Side-chain replacements in a nanobody designed against a YjgF-like protein

The target was a YjgF-like protein: MSTITSVSTPNAPSAIGPYSQAIKAGEFVFVSGCIPLVPSTMQIVEGGIEEQTTQALTNLKAVLEASSSSVGKVVKTTVFLKNMEHFVTVNKIYEEFFSGSEHKPARSAVEVARLPKDVLFEIECIAVANK

The starting nanobody was: QLQLVETGGGLVKPGGSLRLSCVVSGFYYEGAFDAWVRQAPGKELEWVSSITEDGKTKYYEDSVKGRFTISTDNAKNTLYLQMSSLKPEDTAVYYCARIFDIYSDETYWGQGTQVTVSS

Here is the predicted structure of the unmutated complex.
Amino acid sequence: MSTITSVSTPNAPSAIGPYSQAIKAGEFVFVSGCIPLVPSTMQIVEGGIEEQTTQALTNLKAVLEASSSSVGKVVKTTVFLKNMEHFVTVNKIYEEFFSGSEHKPARSAVEVARLPKDVLFEIECIAVANK
Amino acid sequence: QLQLVETGGGLVKPGGSLRLSCVVSGFYYEGAFDAWVRQAPGKELEWVSSITEDGKTKYYEDSVKGRFTISTDNAKNTLYLQMSSLKPEDTAVYYCARIFDIYSDETYWGQGTQVTVSS
Repeated sequence: MSTITSVSTPNAPSAIGPYSQAIKAGEFVFVSGCIPLVPSTMQIVEGGIEEQTTQALTNLKAVLEASSSSVGKVVKTTVFLKNMEHFVTVNKIYEEFFSGSEHKPARSAVEVARLPKDVLFEIECIAVANK
Repeated sequence: QLQLVETGGGLVKPGGSLRLSCVVSGFYYEGAFDAWVRQAPGKELEWVSSITEDGKTKYYEDSVKGRFTISTDNAKNTLYLQMSSLKPEDTAVYYCARIFDIYSDETYWGQGTQVTVSS
């Protein structure tokens, strides 16, 4: 039976509620959906889709690093968009974020009716981590 | 009803100290992300300090680092801001705020307490 541990870091928005920022199980890390909150204020970062995408990805990176993982070890992403017309802009930022990765993650990208706090972008991922 | 009530404001000379308190009452007291926010006359709201639910991580705006200390007493449902080395630019109405849920737009605010730093 694989050991299950929770991940918590002050470098990403606190998990307020019945969930963890990430869970490590076996060799895998399951990262909760990251929205574009600034960790110190828990407020949505100022700006539009470009700023929100960047902040959410920064939060994702912080959780990965606290999980003994990295951007390069991400194997699956799920991208949630309020508006699919933002996809080209989001995809450019996403491409840069994974530009150093040996393998690009498997991906789903979908438009949703509403995101928490009416943000424009959310991303979750699965990654491989070191023990 | 959930209520946040600030106390401890007042008039103080530069270099002085004050301790602000924010007492939370009502039907929900469990776990939150707490903050102090201030508004100087004619200015926008400015975040000052925040503390995580477990009390272990504290955040400060650059201009108050080393002078202000945020803390909580969960047994009394009270948030504190210890202010030292006060400057005239610290003059503002200070509000406490509680974020209880990051999936909604609701942040709970107190009515504020006035801090005036003047010679």

All structures and binding changes described here were predicted by computation, not measured.

With Phe33His in the binder's CDR1 and Tyr59Ser in its CDR2, the target was predicted to be engaged less well than by the starting design. Neither had a reliable pose, so contacts could not explain the drop. The start remained the running best.

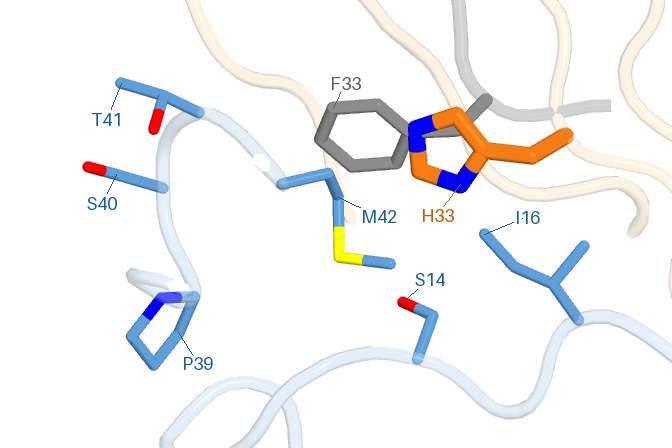
Phe33His near target Ile16, Ser40, Thr41 and Met42, with the old side chain gray, the new one orange and target residues blue. Each close-up shows one of several predicted models, with close polar atoms joined by dashes; the description keeps to bonds found in a majority of the models.

Once Tyr59Arg and the CDR3 replacement Ser104Thr were in the sequence, predicted affinity was lower. Adding a positive charge and a methyl group left the binding mode unresolved.

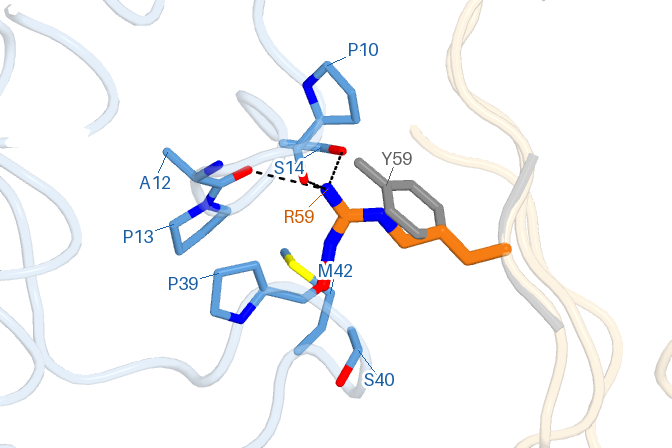
Tyr59Arg near target Pro10, Ser14, Pro39 and Ser40, with the old binder overlaid on the new pose.

The modelled effect of Ile102Trp and Tyr103Ala in CDR3 was reduced engagement. The pair moved aromatic bulk one position along the loop, still without a dependable pose.

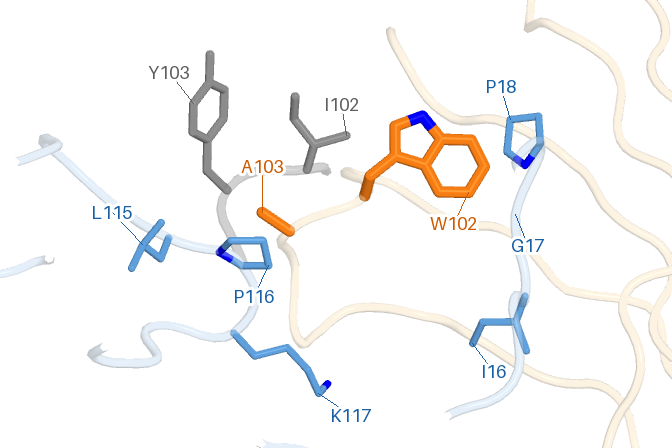
Ile102Trp and Tyr103Ala, overlaid near target Ile16 to Pro18 and Leu115 to Lys117.

Tyr59Ile with Tyr103Phe was predicted to weaken binding. Both replacements removed a hydroxyl, but the placement was too uncertain to identify any lost bond.

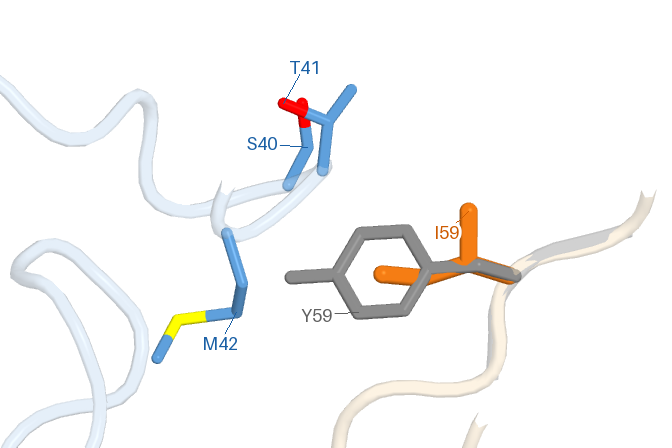
Tyr59Ile, overlaid near target Ser40, Thr41 and Met42.

Phe33Ile with Asp101Glu in CDR3 was expected to disfavor complex formation. A ring became a branched chain and an acid grew longer, with no trustworthy contacts to interpret.

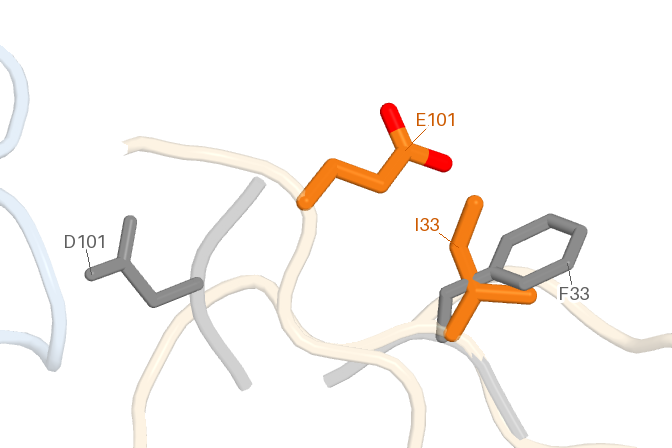
Phe33Ile and Asp101Glu in overlay, with no target residue close enough to draw.

When the binder acquired Asp101Trp and Asp105Trp, the modelled complex was less stable. Trading two CDR3 charges for large rings did not settle the nanobody on a site.

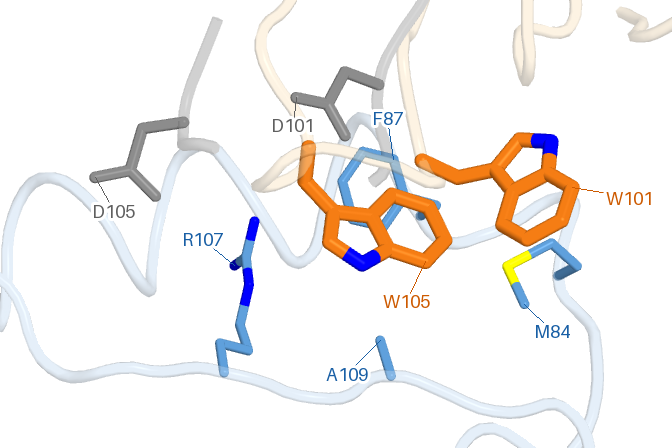
Asp101Trp and Asp105Trp, overlaid near target Met84, Phe87, Arg107 and Ala109.

With Thr57Asp in CDR2 and Tyr103Ile in CDR3, predicted engagement was worse. The pose was again too doubtful to supply a reason, and the unchanged start stayed the running best.

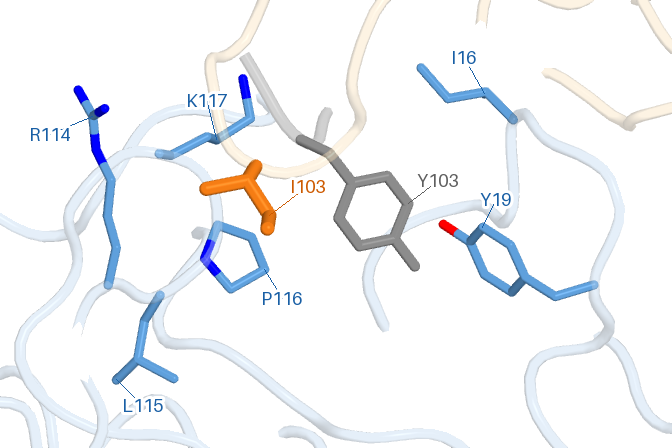
Tyr103Ile near target Ile16, Tyr19 and Arg114 to Lys117.

Once Lys56Gly in CDR2 and Ile102Ala in CDR3 were in the sequence, predicted affinity was far higher. A well-defined pose appeared, in which the backbone of binder Ala102 hydrogen bonded to the backbone of target Ile16. Such a bond needs the two main chains to approach closely, which a small alanine may have allowed more easily than a branched isoleucine. Gly56 had no consistent target contact, but losing a charge or gaining flexibility there could also have mattered, so the credit could not be divided. Both replacements were carried forward.

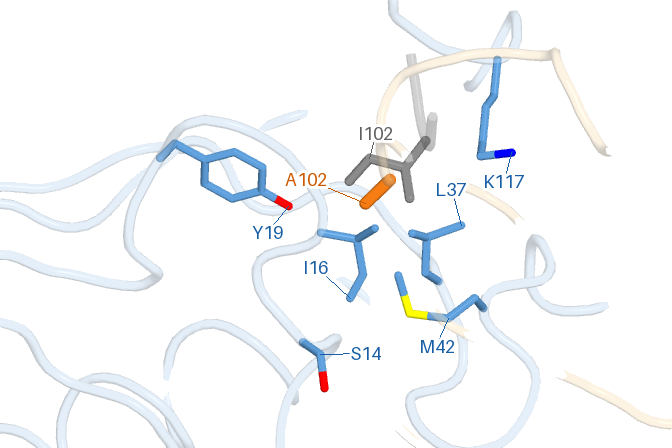
Ile102Ala near target Ser14, Ile16, Tyr19, Leu37, Met42 and Lys117.

The computed effect of Tyr59His and Asp105Ser was reduced engagement relative to the new running best. Binder Tyr59 had hydrogen bonded to the backbone of target Pro10 and rested against Pro39 and Ser40. The smaller histidine kept all of this except the Pro39 contact. Binder Asp105 had formed a salt bridge with target Arg114, despite the like charge of target Asp118 nearby, whereas serine only grazed target Lys117. Elsewhere, framework Trp47 shifted its packing from target Ser40 to Gln43, and binder Ile99 stopped packing against target Met42. Losing the salt bridge plausibly cost more than the relief from repulsion returned. Neither replacement was kept.

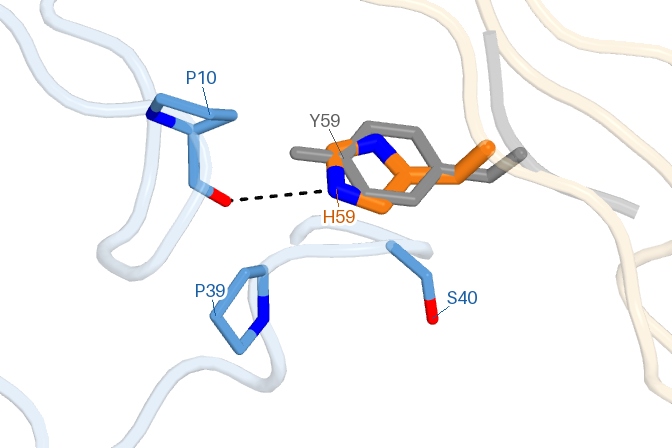
Tyr59His beside target Pro10, Pro39 and Ser40.

Ile99Leu with Asp101Asn, both in CDR3, was predicted to weaken binding greatly. Ile99 had leaned on target Met42, and Asp101 had lightly brushed target Ile16, Gly17 and Pro18. Afterward, the binder could no longer be placed reliably. These modest contacts hardly explained so large a loss, though altered branching or charge may have disturbed the loop's shape. The pair was dropped.

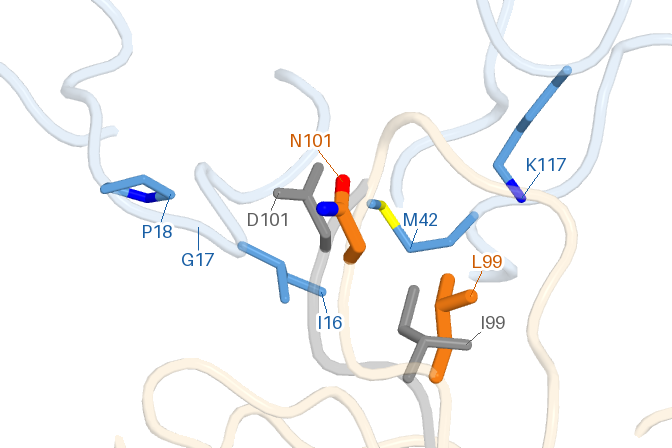
Ile99Leu and Asp101Asn near target Ile16, Gly17, Pro18, Met42 and Lys117.

Tyr59His with Phe100Ser in CDR3 was expected to disfavor complex formation. This time His59 retained only its contact with target Ser40, losing both Pro39 and the hydrogen bond to Pro10. Binder Trp47 again moved from target Ser40 to Gln43. Ser100 skimmed target Ile16 and Gly17 just as phenylalanine had. The visible losses suggested that histidine lacked tyrosine's reach, although it was never tested alone. The running best stood.

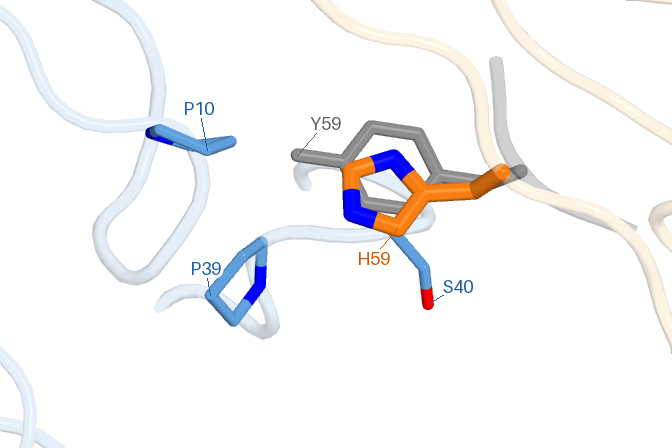
Tyr59His with target Pro10, Pro39 and Ser40.

When the binder acquired Phe100Leu and Thr107Glu in CDR3, the modelled complex was more stable. Thr107 had made no lasting contact, but Glu107 hydrogen bonded to target Gln43 and formed a salt bridge with target Lys117. The longer, acidic side chain apparently reached partners that threonine could not. Leu100 kept the same faint contact with target Ile16 and Gly17, while binder Ile99 lost its packing against target Met42. The new polar bonds offered a likely explanation, though neither replacement was isolated. Both joined the running best.

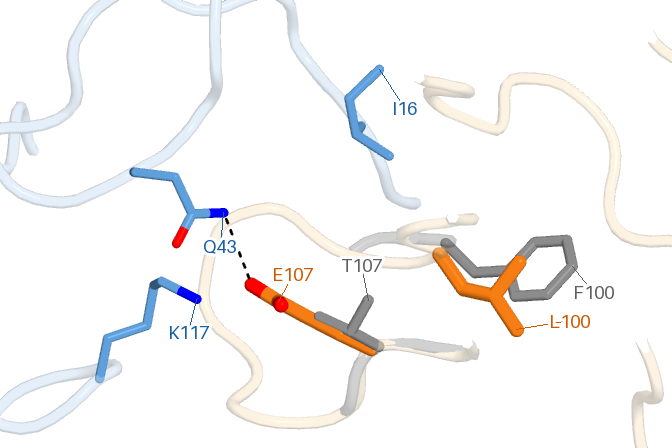
Phe100Leu and Thr107Glu near target Ile16, Gln43 and Lys117.

With Thr52Ile and Gly55Asn in CDR2, the target was predicted to be engaged better than by the running best. Thr52 had scarcely reached target Ser14 and Ile16, while Ile52 packed against both, consistent with a larger nonpolar side chain suiting the surface around Ile16. Asn55 made a glancing contact with target Ser8, where glycine had no steady partner. Binder Phe33 also gained packing against target Ser40, and Tyr59 gave up target Pro39. The pair was carried forward together.

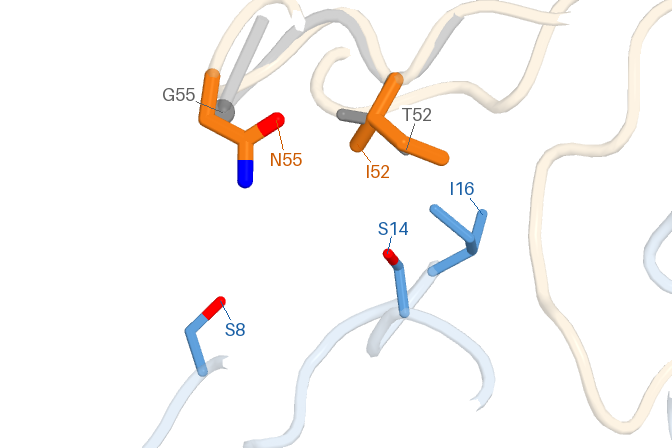
Thr52Ile and Gly55Asn near target Ser8, Ser14 and Ile16.

The predicted effect of Tyr29Arg in CDR1 and Ser104Trp in CDR3 was sharply reduced engagement. Position 29 had no regular target contact before or after. Ser104 had made a backbone hydrogen bond to target Lys117, which Trp104 merely grazed. The salt bridge from binder Asp105 to target Arg114 and the hydrogen bond from binder Glu107 to target Gln43 also disappeared. The bulky indole may have displaced this stretch of the loop, taking its neighbors' bonds with it. The variant was set aside.

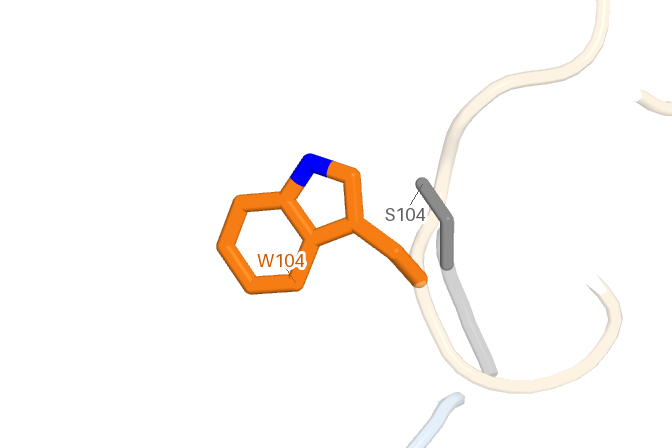
Ser104Trp, with no target residue near enough to draw.

Tyr59Gln with Ile99Leu was predicted to weaken binding severely. Gln59 still lay against target Ser40 but lacked the hydrogen bond to Pro10, and binder Phe33 lost its Ser40 contact. Leu99 packed against target Met42, whereas Ile99 had only brushed Ile16, Met42 and Gln43. That regained contact evidently did not make up for the other changes, and the running best was retained.

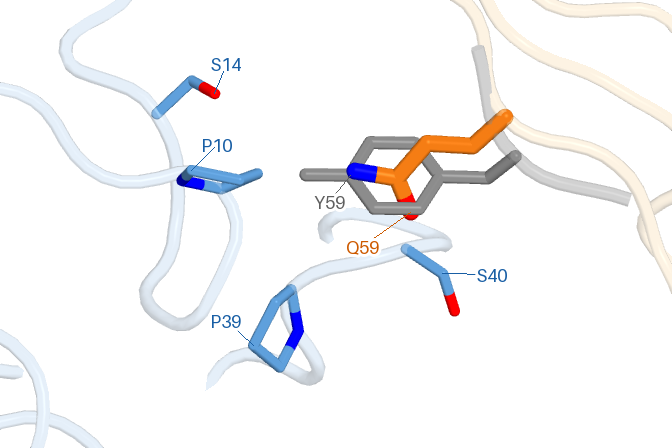
Tyr59Gln near target Pro10, Ser14, Pro39 and Ser40.

Ile99Thr with Ala102Asp was expected to strongly disfavor complex formation. Thr99 kept only a faint contact with target Ile16. Asp102 preserved the backbone bond to Ile16, added packing against target Ile16, Tyr19 and Met42, and hydrogen bonded to Tyr19. However, binder Glu107 lost its salt bridge with target Lys117. Stripping water from a carboxylate among largely nonpolar neighbors may have cost more than the added contacts returned, and the change at 99 may have contributed. Neither was kept.

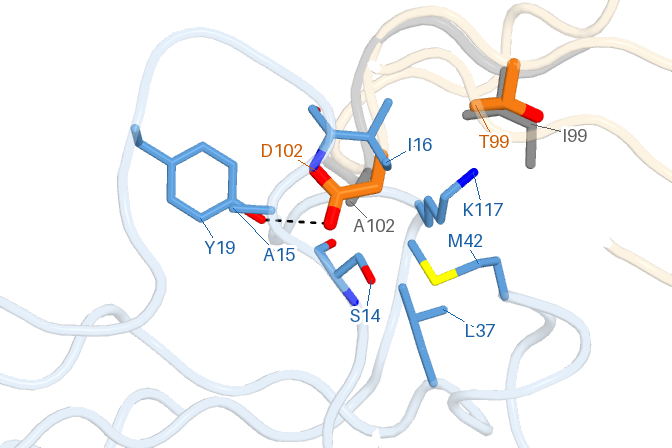
Ile99Thr and Ala102Asp near target Ile16, Tyr19, Leu37, Met42 and Lys117.

The best design overall carried Thr52Ile, Gly55Asn, Lys56Gly, Phe100Leu, Ile102Ala and Thr107Glu, and was predicted to bind far better than the start, with a confidently modelled interface: QLQLVETGGGLVKPGGSLRLSCVVSGFYYEGAFDAWVRQAPGKELEWVSSIIEDNGTKYYEDSVKGRFTISTDNAKNTLYLQMSSLKPEDTAVYYCARILDAYSDEEYWGQGTQVTVSS

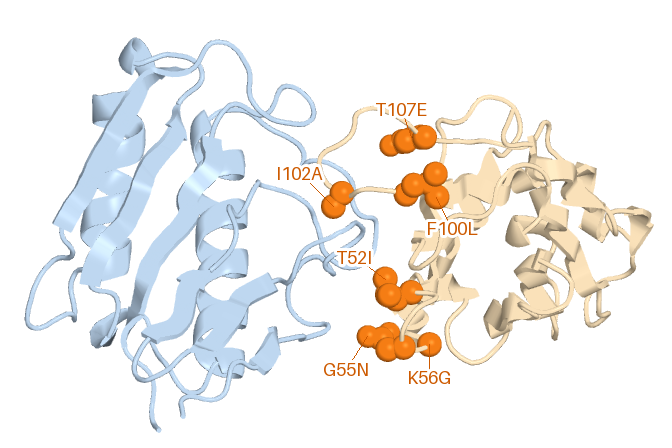
The whole final complex, with the target pale blue, the binder pale orange and side chains that differ from the start as orange spheres.

Against this target, the predictions favored a CDR3 with a small, uncharged residue at 102, bonded backbone to backbone with target Ile16. Beside it, binder Tyr103 packed against target Tyr19, Ile35 and Pro116 and hydrogen bonded to the Gly33 backbone. A compact Ser104 and acids at 105 and 107 engaged the target's basic Arg114 and Lys117. Outside CDR3, they favored nonpolar Ile52 and Phe33 against target Ile16, with Phe33 also covering Ser40 to Met42. Binder Trp47 and Ser50 hydrogen bonded to the target backbone at Ser40, and Tyr59 did so at Pro10. The changes to avoid, each seen only in paired replacements, were bulk at 104, bulk or an acid at 102, loss of the acid at 105, and replacement of Tyr59 or Ile99, even by a similar residue.